# An antibody Fv against a sugar O-acetyltransferase

This site on a sugar O-acetyltransferase from the Terrabacteria group mixes arginines and acidic side chains with valines and a proline, spread over strands and loops. A binder has to cover the nonpolar surface while accommodating both kinds of charge. All structures and binding outcomes here are computed predictions, not measurements.

Target: MGEGVEILGPLYVDYGYNVSIGAGSFINHGAYLMDGAPIRIGEHVFIGPNFGAYTAQHPLTVEERNAGLERALPITIEDDVWIGGDVTVLPGVTVGRGAVIGAGSVVTRDVPAGVVAAGNPCRVLREITECDRPACGRETE

Starting Fv: VH: EVQLQQSGAELVRPGASVKLSCTASGFTFTDYWMHWVKQRPEQGLEWIGRIDPEDGDTRYAPKFQDKATITADTSSNTAYLQLSSLTSEDTAVYYCTRSKDGVKRVLGYWGQGTTLTVSS VL: DIQMTQTTSSLSASLGDRVTISCRASQDIGDGLNWYQQKPDGTVKLLIYYVFLKNSGVPSRFSGSGSGTDYSLTISNLEQEDIATYFCQQSDDDTLTFGGGTKVEIK

Predicted complex (target, then binder):
Amino acid sequence: MGEGVEILGPLYVDYGYNVSIGAGSFINHGAYLMDGAPIRIGEHVFIGPNFGAYTAQHPLTVEERNAGLERALPITIEDDVWIGGDVTVLPGVTVGRGAVIGAGSVVTRDVPAGVVAAGNPCRVLREITECDRPACGRETE
Amino acid sequence: EVQLQQSGAELVRPGASVKLSCTASGFTFTDYWMHWVKQRPEQGLEWIGRIDPEDGDTRYAPKFQDKATITADTSSNTAYLQLSSLTSEDTAVYYCTRSKDGVKRVLGYWGQGTTLTVSS
Amino acid sequence: DIQMTQTTSSLSASLGDRVTISCRASQDIGDGLNWYQQKPDGTVKLLIYYVFLKNSGVPSRFSGSGSGTDYSLTISNLEQEDIATYFCQQSDDDTLTFGGGTKVEIK
Repeated sequence: MGEGVEILGPLYVDYGYNVSIGAGSFINHGAYLMDGAPIRIGEHVFIGPNFGAYTAQHPLTVEERNAGLERALPITIEDDVWIGGDVTVLPGVTVGRGAVIGAGSVVTRDVPAGVVAAGNPCRVLREITECDRPACGRETE
Repeated sequence: EVQLQQSGAELVRPGASVKLSCTASGFTFTDYWMHWVKQRPEQGLEWIGRIDPEDGDTRYAPKFQDKATITADTSSNTAYLQLSSLTSEDTAVYYCTRSKDGVKRVLGYWGQGTTLTVSS
Repeated sequence: DIQMTQTTSSLSASLGDRVTISCRASQDIGDGLNWYQQKPDGTVKLLIYYVFLKNSGVPSRFSGSGSGTDYSLTISNLEQEDIATYFCQQSDDDTLTFGGGTKVEIK
């Protein structure tokens, strides 16, 4: 745990020791971190309520699943990411630095740095630019 | 400035091995994946594989699993591609690439290419 | 492996034309579609990544679109310097694959 990390309970984990959280990060109520593989949360990450990070995956075929086959793939949330409420992140996903994930999204694939992404399945909507700052349009008037 | 300087052209005989190099500068070498791409005119671009210089982890396209070995030397910021049991099919231009910032499977920067000619 | 198909291997257009290059994936690749430009001297540059995000320094006349299995690169106003071969590439799978390329020439 980095300096200044704030977590609003309840927080659910499978093991706990496979979770790392960087300095200045905030996790809102009701998170579930299924850390069968490493879950790395970077610095200054803001996570809305009811976040789910799921590292475990069962096979799609009935025979393999009934045989107890399972894999775990790590999840990485890079620095400066903002995750809205009720977001689910699937195994093996990386959410890139400074990305914003819209509330209610299911993140099934990597999200590049510096974008707004949302939906189920989560898709890149647009790049975050200097025009997203509050003062941008006013200076051109 | 990101730079990828590749070794010079090679002329080699069938059955030999060759080791191509790519020296990186202008960025922290261990923060990005390094990829290798083969280009024959008839077949376009083919991804060979990549290495994570931080831990030496590699992945190869199935076609190159028994042909190519990718290594990295973090003390010299250099990635290497070794090709074994050379045949005429290995005659191509070989590019090294660095991943784009924040997106490891996107090839953000490309070296100038190294021409390998395999000839009897 | 995910196969990427660019059915047009070569096209000719006039300066100022709107040019569209198509790419199709053998399966849904989501947003994992990228475009590269290879100049006649062999120089390769990333143009577009994640379908429509422009790489640094890419002129505004270049744009990307598509979803699922069908993707396009558009040059809105063809210039002399845009004579090149354009490759699509999927990054959705651990094994990266390219389309066969589309060569753009001036009529």

Numbering is sequential along each chain. Binder residues carry VH or VL, and residues without a prefix belong to the target. Each candidate is built on the running best, initially the starting Fv.

## CDR-L2 and the target's strands

VL F52A/L53F changes neighbouring hydrophobic residues: VL F52 rests on V124, L125 and R126, and VL L53 on V115, V124 and E127. Put simply, the pair is predicted to make the binder stick far less tightly. No reliable pose emerges. Removing one ring and adding another may spoil the fit, but their effects cannot be separated.

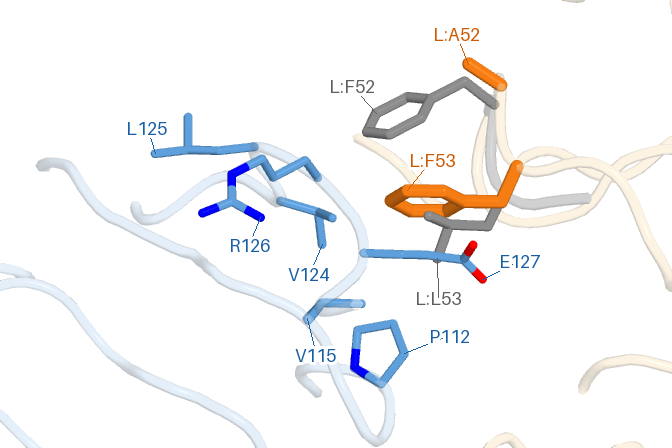
VL F52A/L53F near V115, V124, L125 and R126, with old side chains gray, new ones orange and target residues blue. In every panel, a dashed line is a polar contact in that particular model; the text counts only contacts that most of the models share.

VL L53R replaces only the leucine against V115, V124 and E127. This variant is predicted to be strongly affinity-lowering, and its placement is uncertain. Arginine could in principle pair with E127, but a long, charged side chain probably suits the valines poorly.

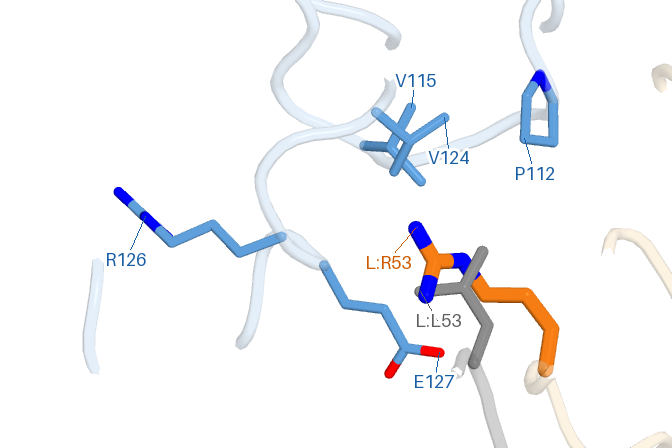
VL L53R beside V115, V124 and E127.

## The loops around R109 and P112

VL G30W/D92Y replaces a glycine that grazes R109 and an aspartate that forms a salt bridge with it. Against the running best, the variant loses heavily on predicted affinity. It has no dependable pose. Added bulk and the missing negative charge are both plausible causes.

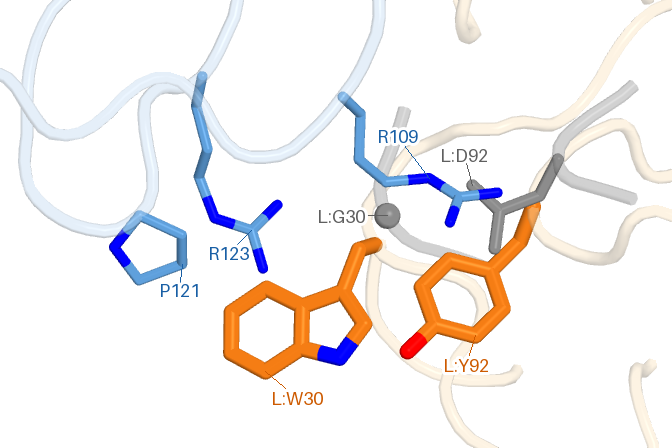
VL G30W/D92Y with R109, P121 and R123.

VL G30N/L53D changes the same glycine near R109 and the leucine on V115, V124 and E127. Under these mutations, modelled affinity moves sharply downward, with no settled binding geometry. Aspartate would bring negative charge against the valines and E127, though the asparagine may also contribute.

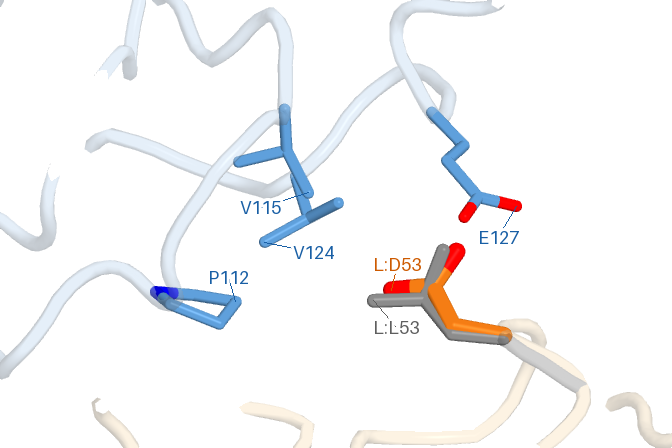
VL L53D, laid onto the earlier design's pose, near V115, V124 and E127.

VH G102W/VL D28Y alters a glycine lightly touching P112 and A113, and an aspartate with a backbone hydrogen bond to R109. Where these mutations are made, expected affinity falls steeply. The complex cannot be modelled with confidence. Tryptophan may crowd CDR-H3, but neither mutation is tested alone.

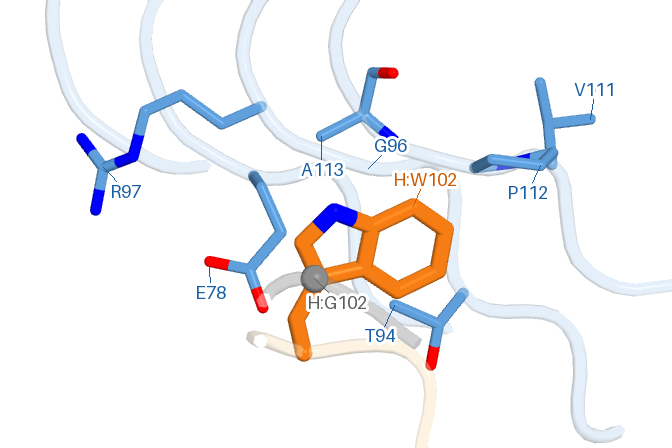
VH G102W near T94, P112 and A113.

VL G30E/D93S changes the glycine by R109 and an aspartate with no lasting target contact. Predicted affinity goes down substantially. VL E30 only brushes T108, R109, P121 and R123, and VL S93 stays out of contact. Elsewhere, VL D31 loses its hydrogen bond to the V124 backbone, and VH D101 approaches the like-charged E78. The glutamate may shift the binder without gaining a salt bridge in return.

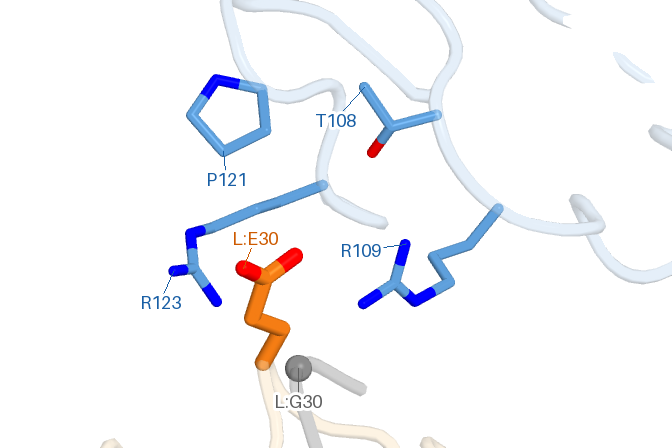
VL G30E among T108, R109, P121 and R123.

VL Y50S/T95V replaces a tyrosine lying on P112 and a threonine with no steady contact. Put simply, the pair is predicted to make the binder stick more tightly, and it becomes the running best. VL S50 skims P112 and V124, while VL V95 makes no stable contact. VH E54 gains a salt bridge with R40 and VH K104 a hydrogen bond to the G92 backbone, although VH D101 comes near E78. The benefit may come from an adjusted pose, and neither mutation can take sole credit.

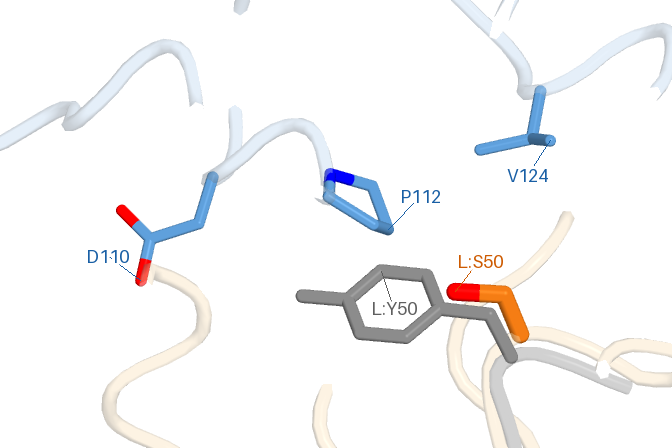
VL Y50S beside D110, P112 and V124.

## CDR-H3 and the light-chain edge

VH V103K replaces a valine nestled against D110 and P112. This variant is predicted to be strongly affinity-lowering and yields no trustworthy pose. Despite the nearby aspartate, the position probably needs compact nonpolar contact with the proline more than it needs a charge.

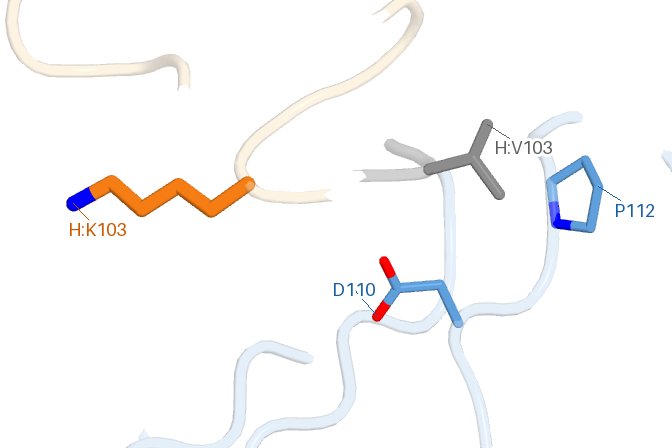
VH V103K, laid onto the earlier design's pose, beside D110 and P112.

VH R105G/VL G30D changes an arginine at the fringe of R109 and D110, and a glycine now just reaching R123. Against the running best, the variant loses badly on computed affinity, and its pose is unresolved. Every candidate replacing VL G30 fares poorly, suggesting that glycine's small size or flexibility matters, though each carries another mutation.

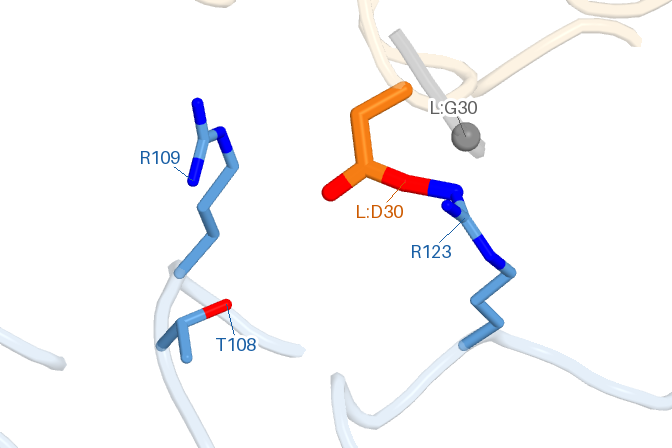
VL G30D near T108, R109 and R123.

VH D101G/VL D92E replaces the aspartate close to E78 and the aspartate that holds R109 by a salt bridge and a backbone hydrogen bond. Under this pair, predicted affinity moves upward, and both mutations are carried forward. VH G101 has no steady contact, while VL E92 keeps the hydrogen bond and forms its salt bridge with R123 instead. Relief of repulsion and glutamate's longer reach could each help.

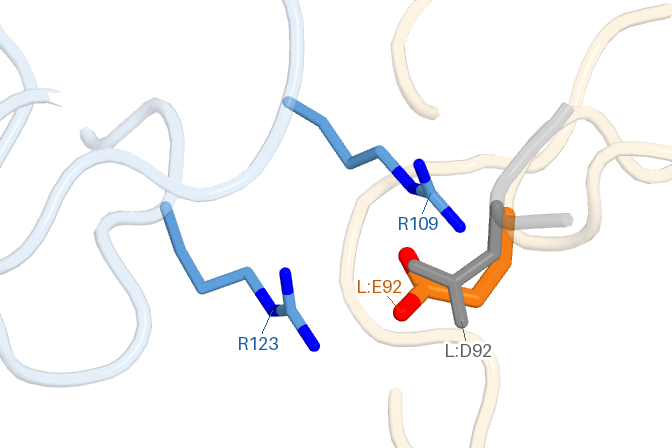
VL D92E with R109 and R123.

VH G102K puts lysine in place of a glycine now grazing T94 and D110. Where this mutation is made, modelled affinity drops sharply. The lysine lies against E78 and T94 without forming a salt bridge, and VH V103 loses its packing on D110. As with tryptophan earlier, a large side chain here may displace the loop.

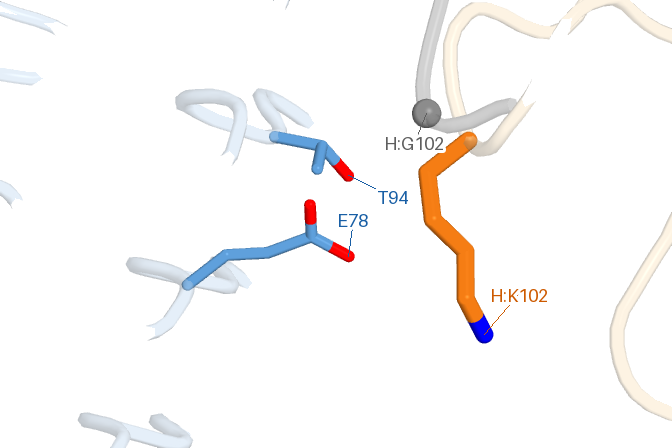
VH G102K beside E78 and T94.

VH K104N/VL D94E changes well-connected residues. The lysine hydrogen-bonds to T94 and the G92 backbone, and holds D110 through a salt bridge and a backbone hydrogen bond. The aspartate pairs with R109. Expected affinity goes down steeply, with no credible pose. Asparagine lacks lysine's reach and charge, making it the likelier cause, although the glutamate is not tested separately.

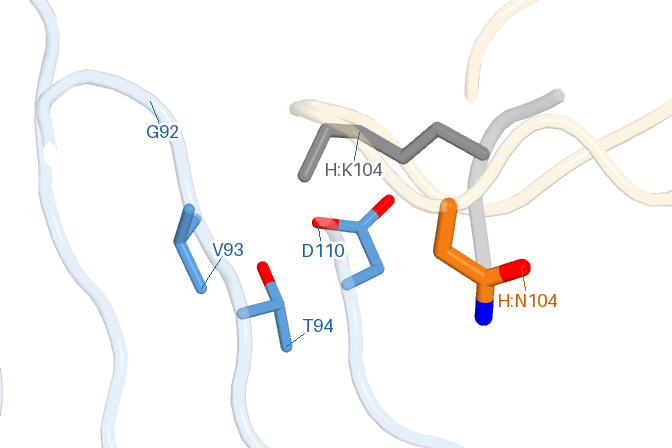
VH K104N, laid onto the earlier design's pose, near G92, T94 and D110.

VH R105G/VL D94G removes an arginine now pressed against the like-charged R109, along with the aspartate salt-bridged to R109. Put simply, the pair is predicted to make the binder stick less tightly. Neither glycine keeps a contact, and VL E92 trades its backbone hydrogen bond to R109 for a salt bridge with it. Lost packing and lost pairing with VL D94 may outweigh any relief of repulsion.

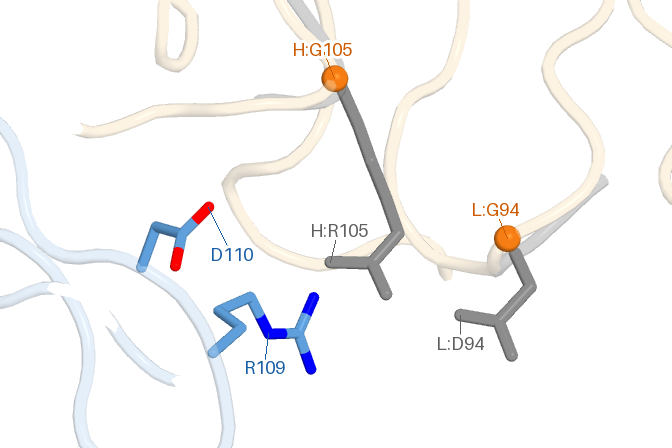
VH R105G/VL D94G near R109 and D110.

## CDR-L2 over P112 and V124

VL S50Y restores tyrosine where serine only skims P112 and V124. This variant is predicted to be affinity-enhancing and becomes the running best. The tyrosine covers both residues and hydrogen-bonds to the D110 backbone, although VL D31 stops packing on V124. A ring with a polar tip seems to suit this spot. The earlier gain may therefore owe more to VL T95V than to serine, but the backgrounds differ.

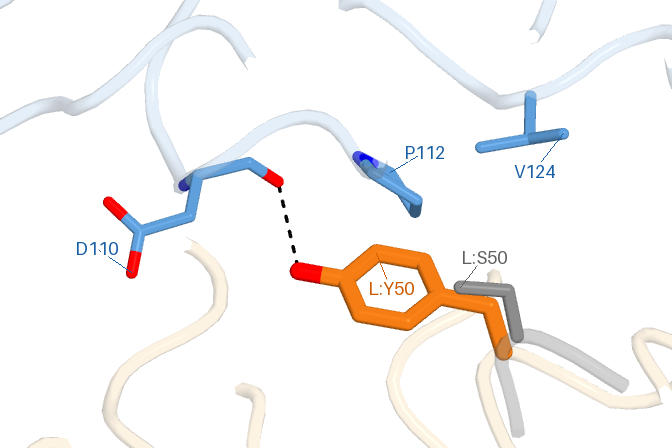
VL S50Y with D110, P112 and V124.

VL L53Y replaces the leucine, which now contacts P112, V115 and E127. Against the running best, the variant loses by a wide margin on predicted affinity and has no reliable pose. Aromatic and charged replacements alike fare poorly here, suggesting that leucine's shape matters as well as its hydrophobicity.

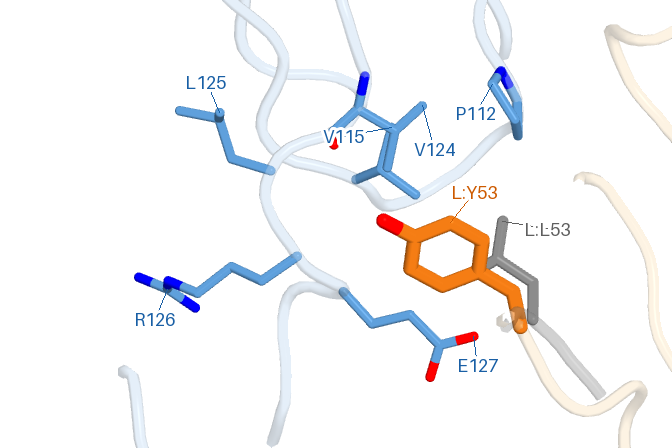
VL L53Y near P112, V115 and E127.

VL Y50M/F52L replaces the tyrosine engaging D110, P112 and V124, and the phenylalanine on V124 and R126. Under these mutations, computed affinity moves downward. VL M50 retains only P112, and VL L52 has no steady contact. The lost hydrogen bond and reduced coverage of V124 probably both contribute.

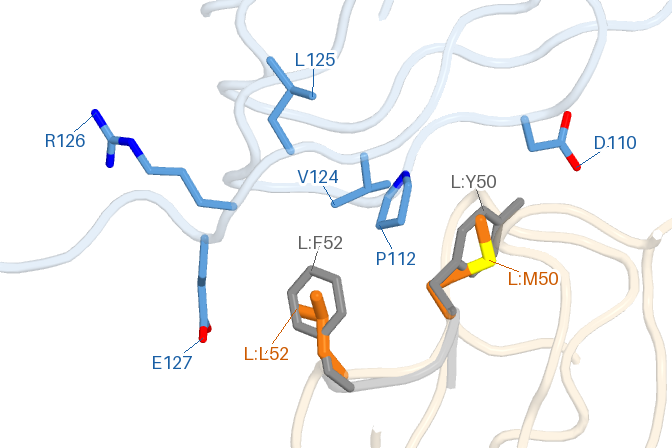
VL Y50M/F52L near D110, P112, V124 and R126.

## The assembled interface

The best design overall carries VH D101G and VL D92E/T95V, with VL Y50 restored. It is predicted to bind far better than the starting Fv, through a confidently modelled interface.

Final Fv: VH: EVQLQQSGAELVRPGASVKLSCTASGFTFTDYWMHWVKQRPEQGLEWIGRIDPEDGDTRYAPKFQDKATITADTSSNTAYLQLSSLTSEDTAVYYCTRSKGGVKRVLGYWGQGTTLTVSS VL: DIQMTQTTSSLSASLGDRVTISCRASQDIGDGLNWYQQKPDGTVKLLIYYVFLKNSGVPSRFSGSGSGTDYSLTISNLEQEDIATYFCQQSEDDVLTFGGGTKVEIK

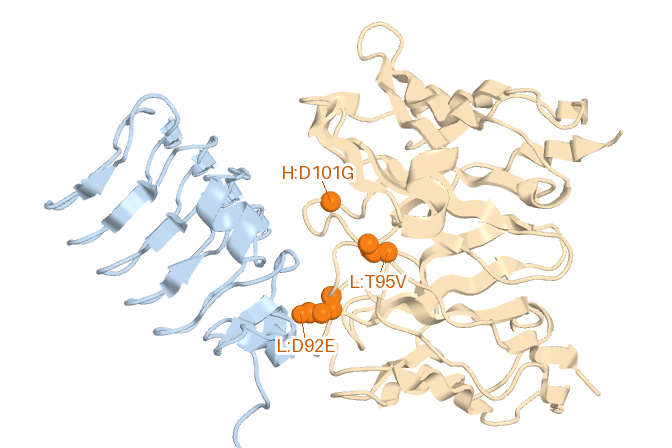
The whole final complex, with the target pale blue, the binder pale orange and side chains that differ from the start as orange spheres.

The predictions favor close packing over P112, V115 and V124, supplied by tyrosine at VL 50, phenylalanine at VL 52, leucine at VL 53 and valine at VH 103. VL Y49 adds contact with P112. They also favor a long, positive side chain at VH 104, where lysine links G92, T94 and D110.

Around this core, acidic residues meet the target's arginines: VH E54 pairs with R40, VH D57 with R71 and VL D94 with R109. VL D31 rests on R123 and hydrogen-bonds to the V124 backbone, while VL E92 keeps a backbone hydrogen bond to R109.

The predictions favor keeping glycine at VH 102 and, more tentatively, at VL 30, and avoiding an acid at VH 101 beside E78. They argue against charge or aromatic bulk at VL 53 and against lysine at VH 103, even with an opposite charge close by.